Scientist: The target is the bacterial UPF0102 protein ACD_41C00052G0003, and the binder is an antibody Fv.

Target sequence: MYQRHMTGKRGEDQAVEYLTQHGYAILERNWFKRIGEIDIIARKGDVIYFFEVKTRSGLKYGHPFEAISQYRIRMIKRLGAVYVSDHQLSYRALAVGAIGIVGKQLTCLPNVDIVS

Starting design: VH: EVQLVESGPALVKPTQTLTLTCSFSGFSLSTSVFVLSWIRQPPGKALEWLALIISLPNNDYITYSSSLKTRLTISKDTSKSQVVLTMTNMDPVDTATYYCARDSANSSNPNGDTDLWGRGTLVTVSS VL: QPVLTQPPSASGTPGQRVTISCSGSSSNFDDLFVSWYQQVPGTAPKLLIYGYTKRASGVPDRFSGSKSATSASLAISGLQSEDEADYYCAAVDFSENLTDVFGGGTKLTVL

Predicted structure:
């Protein structure tokens, strides 16, 4: 568990560095509530993004984005609505995004449609 | 200080409908957003989750225990600062202490990351 | 819907460390969001831990939570007589709709 924990934390740090370098303002990290969590909440322009961060050691088990479950998307949508309402944020749009990390390579999909 | 108080009948006959009210007291919560659950506990037995409401400005999200969902309804009365639970077709096995519990909605305040439970109200279902 | 299994009882002596386990049916436990509650007899439950490891406001450091792929654990270090209570794990599941479930509870006796 130690090795897995350290890998996940480093993956989230990489994701934050990527987002900051690409014009995102980080609003929250590891936003935890009893009913769930959001890994990264960020703003770029007038859009608020709720990011799920996935880390893999290699691609033989599929790309991280192919493993994003409907479970996580539902949770992020519910919690994102709570977050923006609780903080009375102004926005034009809300988006669920994914950041996949394979070793040192990072891929960002800032808009992930719901996969039914 | 914020408090939740459950109210309703102490005794209900089999087949009747139970109506429980969770009232907020202590003042403005300063938010239109909250997460509230109903939980029950039969005497000497484990806690059982019944239902949850996420109250949002434009829309509420409500969900129920899968085994009980045909018998349960949550509603919100904003004019009275109350959340109401209705449970139909009561049976003696539904005898329990019923609780309402609220999650903090304040994401930026570490001192707000806790829950708030009512004291509970015992409902006995008996002929 | 997940089923959460806890040992029905646990015990320890003052000063010891006690661990209470919570295991789920195998398929999606790692995706669940697990909390721990303390219930002193005759009182409402109190949140101790949420998100597997986060202490709720006002909860002493001697309470800690941990997680593996199929289980969660609550640890109580420096056991005290007032820790004698029932302990419940609970999980939030989003697989279809948001649902919440409790484990069967563990009665902790302080010897």
């Amino acid at each position: 568990m130690y090795q897995r924990h350290m890998t996940g934390k480093r993956g989230e740090d990489q994701a934050v560095e990527y987002l900051t370098q690409h014009g995102y303002a980080i609003l929250e990290r590891n936003w935890f509530k009893r009913i769930g969590e959001i890994d990264i909440i960020a703003r770029k322009g007038d859009v608020i993004y709720f990011f799920e961060v996935k880390t893999r050691s290699g691609l033989k088990y599929g790309h991280p984005f192919e493993a994003i479950s409907q479970y996580r998307i539902r949770m992020i949508k519910r919690l994102g609505a709570v977050y923006v309402s609780d903080h009375q944020l102004s926005y034009r749009a809300l988006a669920v995004g994914a950041i996949g990390i394979v070793g040192k390579q990072l891929t960002c999909l800032p808009n992930v449609d719901i996969v039914s | 200080e914020v408090q939740l108080v459950e109210s309703g009948p102490a005794l209900v006959k089999p087949t009747q409908t139970l109506t429980l009210t969770c009232s907020f007291s202590g003042f403005s919560l300063s938010t239109s957003v909250f997460v509230l659950s109903w939980i029950r506990q039969p005497p000497g037995k484990a806690l059982e989750w019944l239902a949850l409401i996420i109250s949002l400005p434009n829309n509420d999200y409500i969900t129920y225990s899968s085994s009980l969902k045909t018998r349960l309804t949550i509603s919100k009365d904003t004019s009275k600062s109350q959340v109401v639970l209705t449970m139909t077709n009561m049976d003696p096995v539904d005898t329990a202490t019923y609780y309402c519990a609220r999650d903090s909605a304040n994401s930026s305040n570490p001192n707000g990351d806790t829950d708030l439970w009512g004291r509970g109200t015992l409902v006995t279902v008996s002929s | 819907q997940p089923v959460l299994t806890q040992p029905p009882s646990a015990s320890g002596t003052p000063g010891q460390r006690v661990t209470i386990s919570c295991s789920g049916s195998s398929s999606n436990f790692d995706d669940l969001f697990v909390s721990w509650y303390q219930q002193v007899p005759g009182t409402a439950p109190k949140l101790l831990i949420y998100g597997y490891t986060k202490r709720a406001s006002g909860v002493p450091d001697r309470f800690s939570g941990s997680k593996s792929a199929t289980s969660a654990s609550l640890a109580i270090s420096g056991l005290q007589s007032e820790d004698e209570a029932d302990y419940y794990c609970a999980a939030v599941d989003f697989s279809e709709n948001l649902t919440d479930v409790f484990g069967g509870g563990t009665k902790l006796t302080v010897l």

Where is the site?

Colleague: It spans a strand-and-loop segment, target F32 to E37, and a helical face including M75 and R78. Numbering is sequential along each chain. Antibody residues are marked heavy or light; all others are the target's. Every structure and binding effect here is predicted, and none is measured. Each variant is compared with the reference, the best design so far.

Scientist: Heavy D113, in CDR-H3, forms a salt bridge with target K33. Claim: heavy D113Y is predicted to bind better. Agree or disagree?

Colleague: Disagree; it is predicted to bind far worse, with no reliable pose. The charge is gone, but the trouble may instead be fitting a bulky ring here.

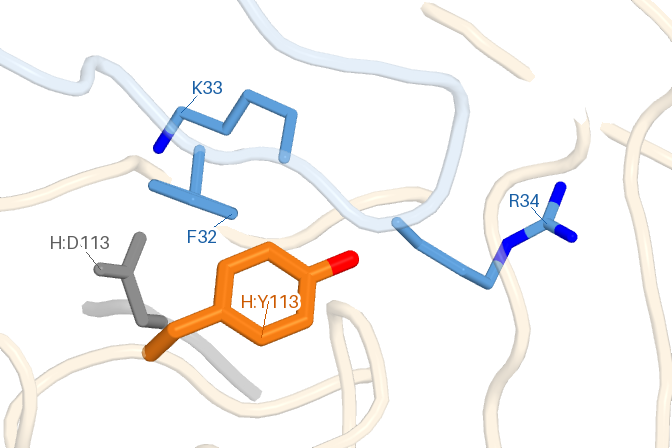
Heavy D113Y near target F32, K33 and R34, with the old side chain gray, the new one orange and target residues blue. The close-ups each come from a single predicted structure, whose polar contacts are dashed; the text counts only contacts that most of the models share.

Scientist: Heavy D103 in CDR-H3 forms a salt bridge with target R34, and light V92 in CDR-L3 rests against I35. True or false: heavy D103W + light V92E would outperform the reference.

Colleague: False; predicted binding is far weaker, and no dependable pose emerges. Replacing arginine's partner with a large ring could hurt, as could putting a charge beside isoleucine.

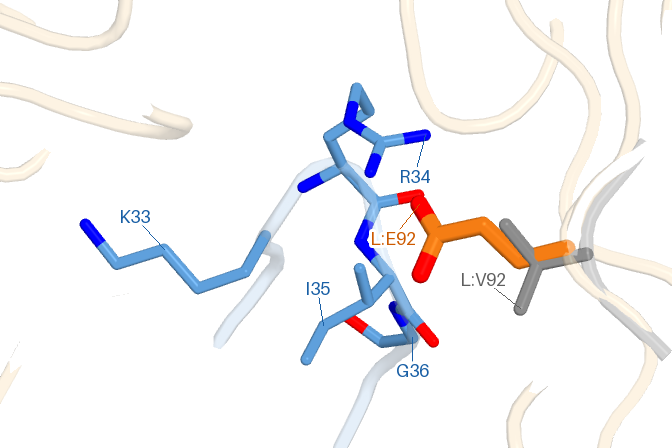
Light V92E near target R34, I35 and G36.

Scientist: Heavy D103G + light D93S changes that same partner of target R34, plus a CDR-L3 residue with no steady contact. What does it do to the interaction?

Colleague: It greatly loosens the predicted interaction and leaves the pose uncertain. Both pairs remove heavy D103, suggesting that it matters, though neither isolates it.

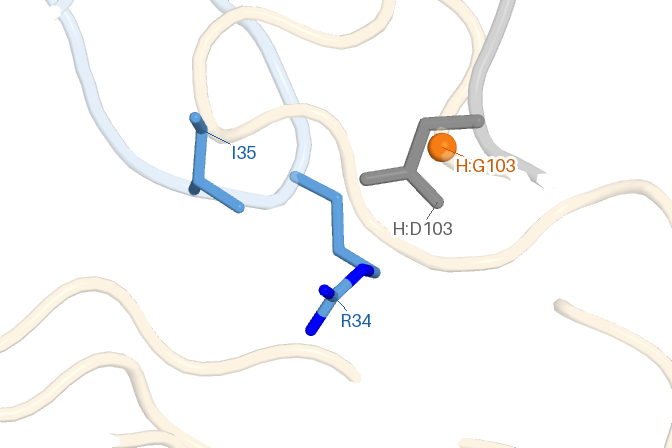
Heavy D103G near target R34 and I35.

Scientist: Light F33, in CDR-L1, lies against target F32, R34, G36 and E37. Is light F33L an improvement or a regression?

Colleague: A predicted improvement, and it becomes the reference. Leucine touches only F32 and G36, and heavy D103 loses its packing against R34. A smaller hydrophobic side chain may fit this segment more comfortably.

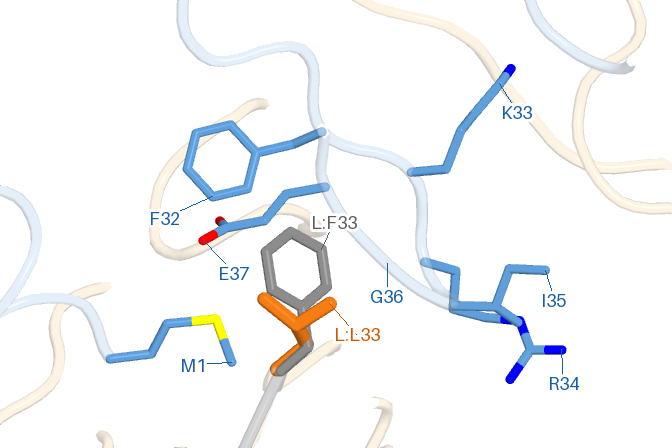
Light F33L near target F32, R34, G36 and E37.

Scientist: Heavy L56 in CDR-H2 touches target R78; light F94 in CDR-L3 touches G36, R72, M75 and L79. Claim: heavy L56Y + light F94L improves predicted binding. Agree?

Colleague: Disagree; it is predicted to bind worse. The tyrosine touches R78 and A81 and hydrogen-bonds to the R78 backbone, but the leucine only grazes I35, G36 and Y71. Lost light-chain packing may outweigh the gains, though either change could be responsible.

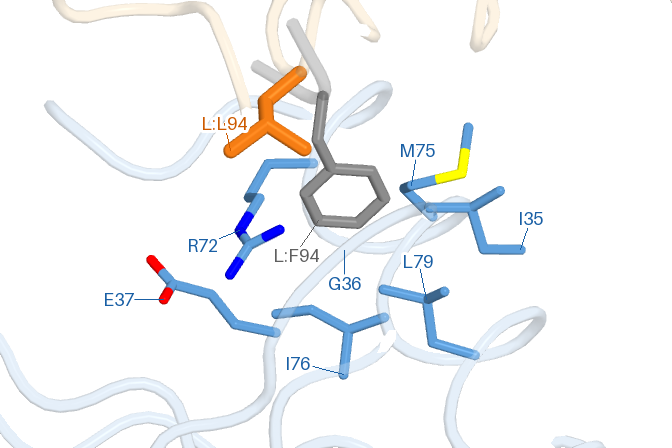
Light F94L near target G36, R72, M75 and L79.

Scientist: Heavy D113S replaces the acid paired with target K33. True or false: it would outperform the reference.

Colleague: True, in the predictions, and it is carried forward. Serine hardly reaches K33, but heavy A105 now meets D86, heavy P110 meets H87, and heavy N111 hydrogen-bonds to E28. Some backbone hydrogen bonds disappear. The salt bridge appears dispensable, and a small residue may let CDR-H3 settle where tyrosine would obstruct it.

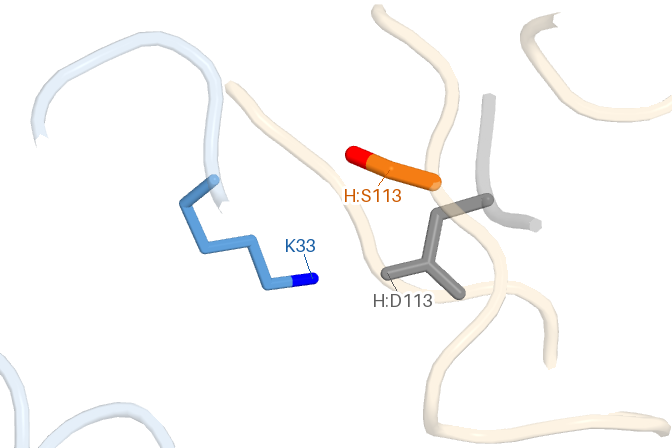
Heavy D113S near target K33.

Scientist: Heavy Y61, in CDR-H2, lies against target Y71, M75 and R78. Say what heavy Y61H does.

Colleague: It loosens the modelled interaction. The pose shifts, histidine touches R74 and hydrogen-bonds to K77, and heavy V35 leaves I35. The smaller, more polar ring probably holds the original helical patch less well.

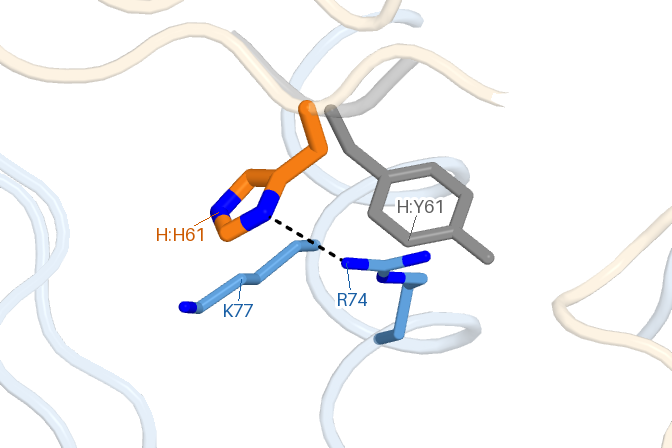
Heavy Y61H near target R74 and K77.

Scientist: And heavy Y61L, at that same patch: improvement or regression?

Colleague: A large predicted regression. Leucine keeps only R78, and contacts elsewhere with E28, F32 and I35 are lost. Hydrophobicity alone seems insufficient without tyrosine's reach and flat ring.

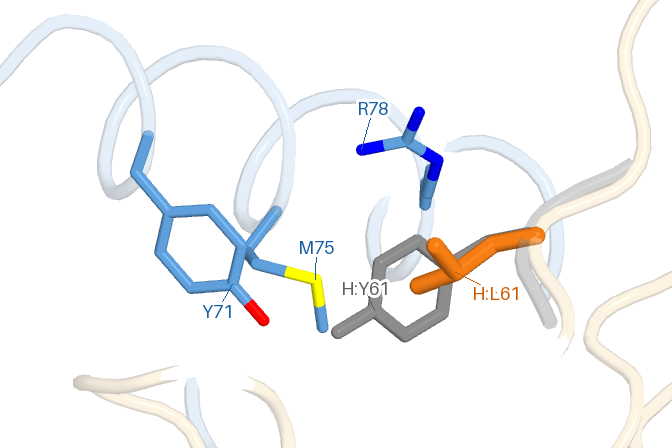
Heavy Y61L near target Y71, M75 and R78.

Scientist: Light D30 in CDR-L1 makes backbone-to-backbone hydrogen bonds with target M1 and Y2; light K54 in CDR-L2 touches F32. Claim: light D30G + light K54N improves predicted binding. Agree?

Colleague: Disagree; they compute as about equal, so the reference stays. Glycine just brushes Y2, and asparagine F32, while light Y37 gains a hydrogen bond to R34. The old contacts may be minor, or their loss compensated.

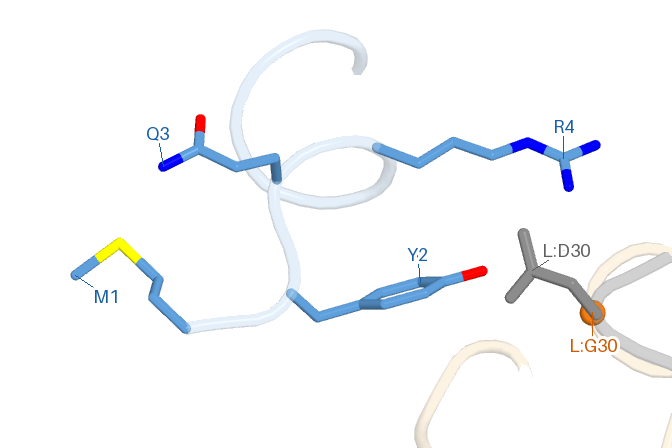
Light D30G near target M1 and Y2.

Scientist: Heavy D103E lengthens the acid paired with target R34. True or false: it would outperform the reference.

Colleague: False; it is predicted to fall far short. The salt bridge survives, but the pose moves, heavy Y61 loses M75 and heavy P110 loses H87. The extra methylene probably preserves the charge pair at the expense of surrounding packing.

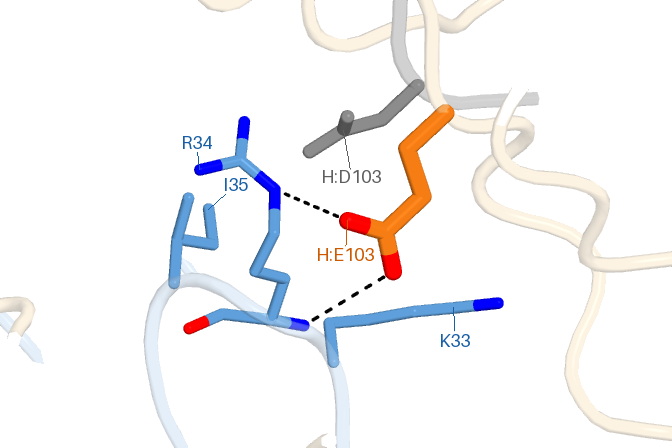
Heavy D103E near target K33, R34 and I35.

Scientist: Heavy Y61 covers target Y71, M75 and R78, while light Y52 in CDR-L2 touches M1 and F32. What does heavy Y61W + light Y52W do?

Colleague: It sharply weakens predicted binding, with no trustworthy pose. Tryptophan may be too bulky at either position, or both.

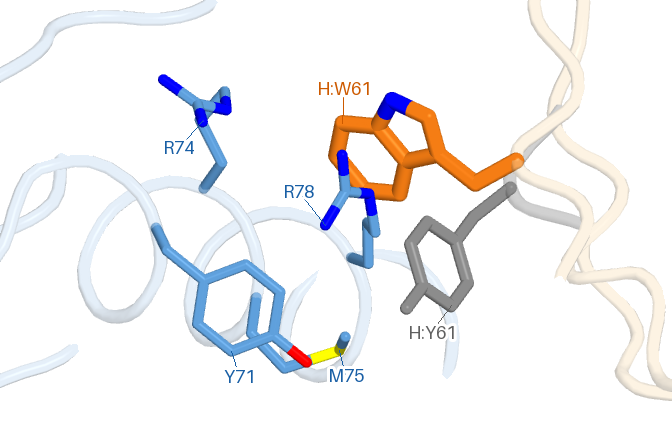
Heavy Y61W near target Y71, M75 and R78.

Scientist: Heavy A105, in CDR-H3, sits against target D86. Is heavy A105N an improvement or a regression?

Colleague: Neither; predicted binding is on par, and the change is not kept. Asparagine skims D86, heavy N111 loses E28, and heavy D103 switches its salt bridge from R34 to K33, near the like charge of D86. The contacts don't clearly explain the tie.

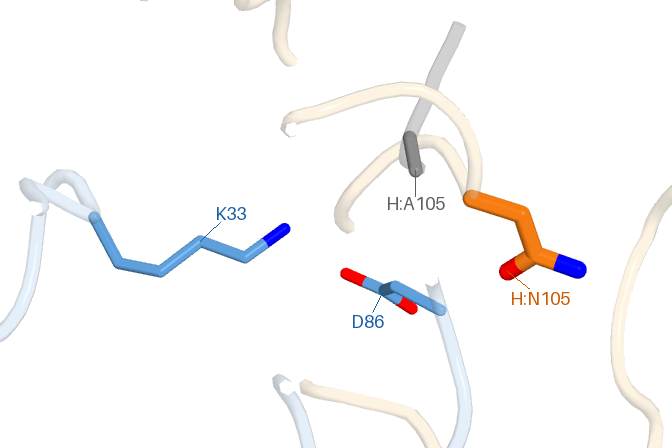
Heavy A105N near target K33 and D86.

Scientist: Light E96, in CDR-L3, only grazes target Y71. Claim: light E96W is a better predicted binder. Agree or disagree?

Colleague: Disagree; it is predicted to be far worse and cannot be placed reliably. That faint contact doesn't explain the drop. Perhaps the loop cannot accommodate the bulk, or needs the charge.

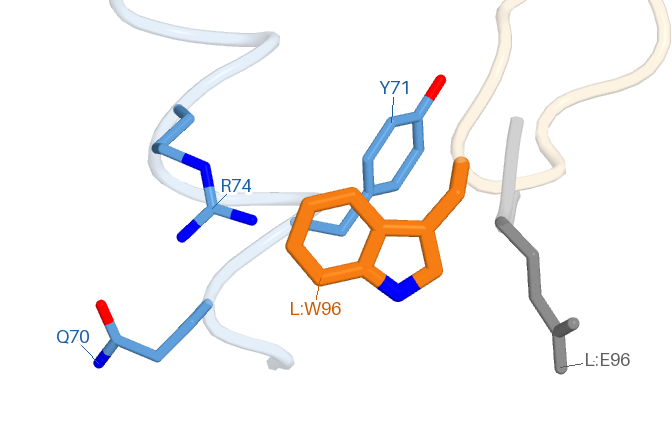
Light E96W near target Q70, Y71 and R74.

Scientist: Framework residue light Y50 touches target F32 and K33, and light Y52 touches M1 and F32. True or false: light Y50A + light Y52I would outperform the reference.

Colleague: False; it is expected to underperform badly. Alanine retains F32, while isoleucine merely brushes H5. Heavy D103 trades its R34 salt bridge for other contacts, and CDR-H3 loses packing against D86 and H87. One or both rings probably help position the target segment.

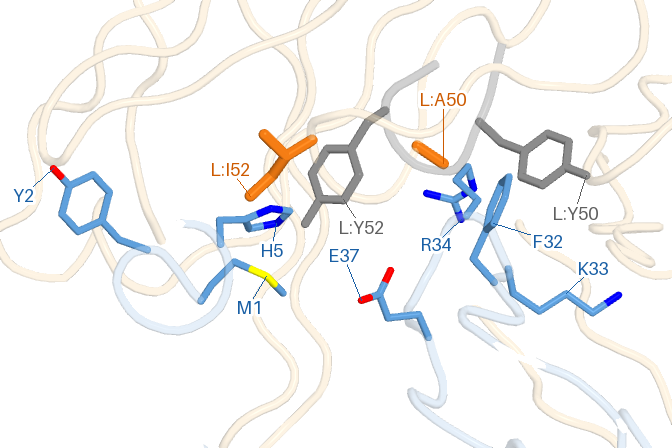
Light Y50A + light Y52I near target M1, H5, F32 and K33.

Scientist: Heavy N58, in CDR-H2, has no lasting target contact. Say what heavy N58D does.

Colleague: Nothing notable; the predicted interaction holds and the reference stays. Aspartate makes no stable contact either, though light F94 loses a backbone hydrogen bond to Y71. The new charge is probably too distant to help.

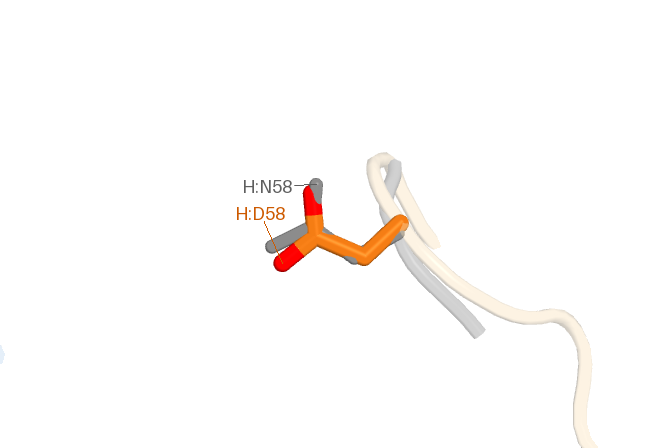
Heavy N58D, with no target residue close enough to draw.

Scientist: Heavy N111, in CDR-H3, hydrogen-bonds to target E28 and H87. Is heavy N111M an improvement or a regression?

Colleague: A large predicted regression, without a credible pose. Methionine cannot reproduce the amide's hydrogen bonds, which may steady this loop against the target.

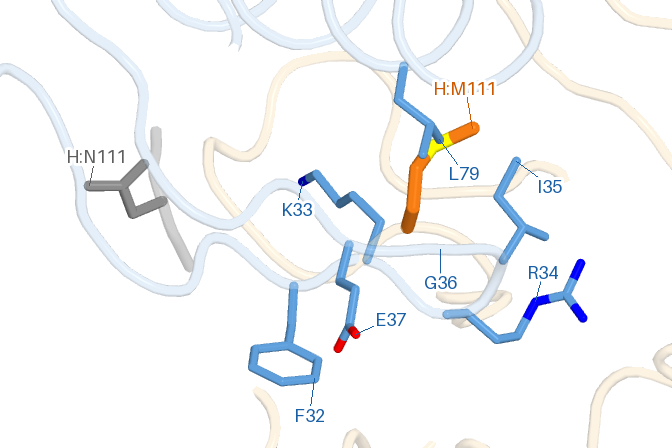
Heavy N111M with target F32, K33, R34 and I35.

Scientist: In CDR-L3, light F94 now touches target G36 and R72, and its backbone hydrogen-bonds to Y71; light D100 forms a salt bridge with R34. Claim: light F94N + light D100E improves predicted binding. Agree?

Colleague: Agree; it is predicted to bind better and becomes the reference. Asparagine hydrogen-bonds to Y71 and the I35 backbone, and lies against Y71 and M75. Glutamate keeps the R34 bridge, while heavy I54 gains M75 as light L98 loses it. Satisfying a target backbone group may help, but neither change can be credited alone.

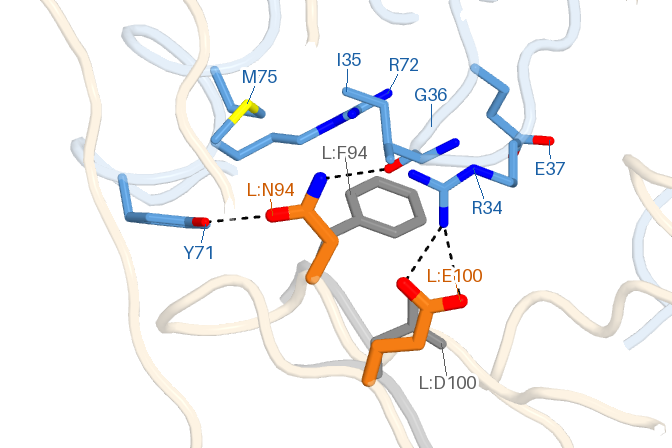
Light F94N + light D100E near target R34, I35, Y71 and M75.

Scientist: Which design is best overall?

Colleague: That one, carrying heavy D113S + light F33L + light F94N + light D100E. It is predicted to bind far better than the start, with a confidently modelled interface.

Final design: VH: EVQLVESGPALVKPTQTLTLTCSFSGFSLSTSVFVLSWIRQPPGKALEWLALIISLPNNDYITYSSSLKTRLTISKDTSKSQVVLTMTNMDPVDTATYYCARDSANSSNPNGSTDLWGRGTLVTVSS VL: QPVLTQPPSASGTPGQRVTISCSGSSSNFDDLLVSWYQQVPGTAPKLLIYGYTKRASGVPDRFSGSKSATSASLAISGLQSEDEADYYCAAVDNSENLTEVFGGGTKLTVL

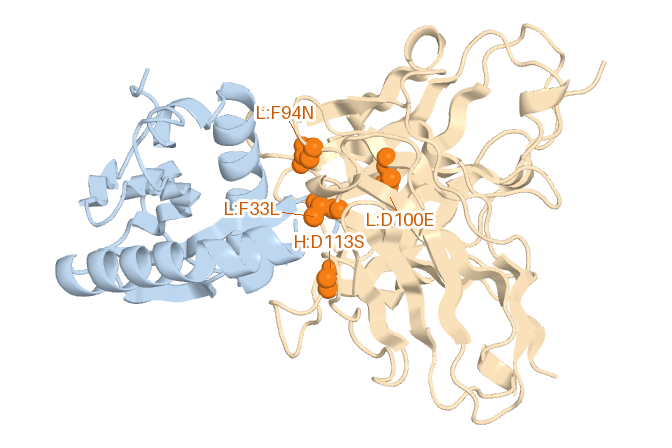
The final complex, with the target pale blue, the binder pale orange and side chains that differ from the start as orange spheres.

Scientist: So what does this target want from a binder?

Colleague: The predictions favor acids of suitable length around target R34. Heavy 103 prefers aspartate, while light 100 accommodates glutamate, at least alongside light N94. Next door, hydrophobic heavy V35, heavy I54, light L33 and light L98 surround target I35 in the final model, with leucine preferred over phenylalanine at light 33.

They also favor tyrosines on both parts of the site: heavy Y61 against target Y71, M75 and R78, and light Y50 and light Y52 around F32, although the evidence for those two comes from combined changes. Small serine suits heavy 113, and light N94 supplies hydrogen bonds to I35 and Y71. Heavy N111 is worth keeping, even though its earlier bonds are not among the final contacts.

The predictions argue against bulky rings at heavy 113 or light 96, methionine at heavy 111, and replacing heavy D103 or heavy Y61. Overall fit appears to matter more than any single charge pair: predicted binding can improve when a salt bridge goes, and fall sharply while one remains.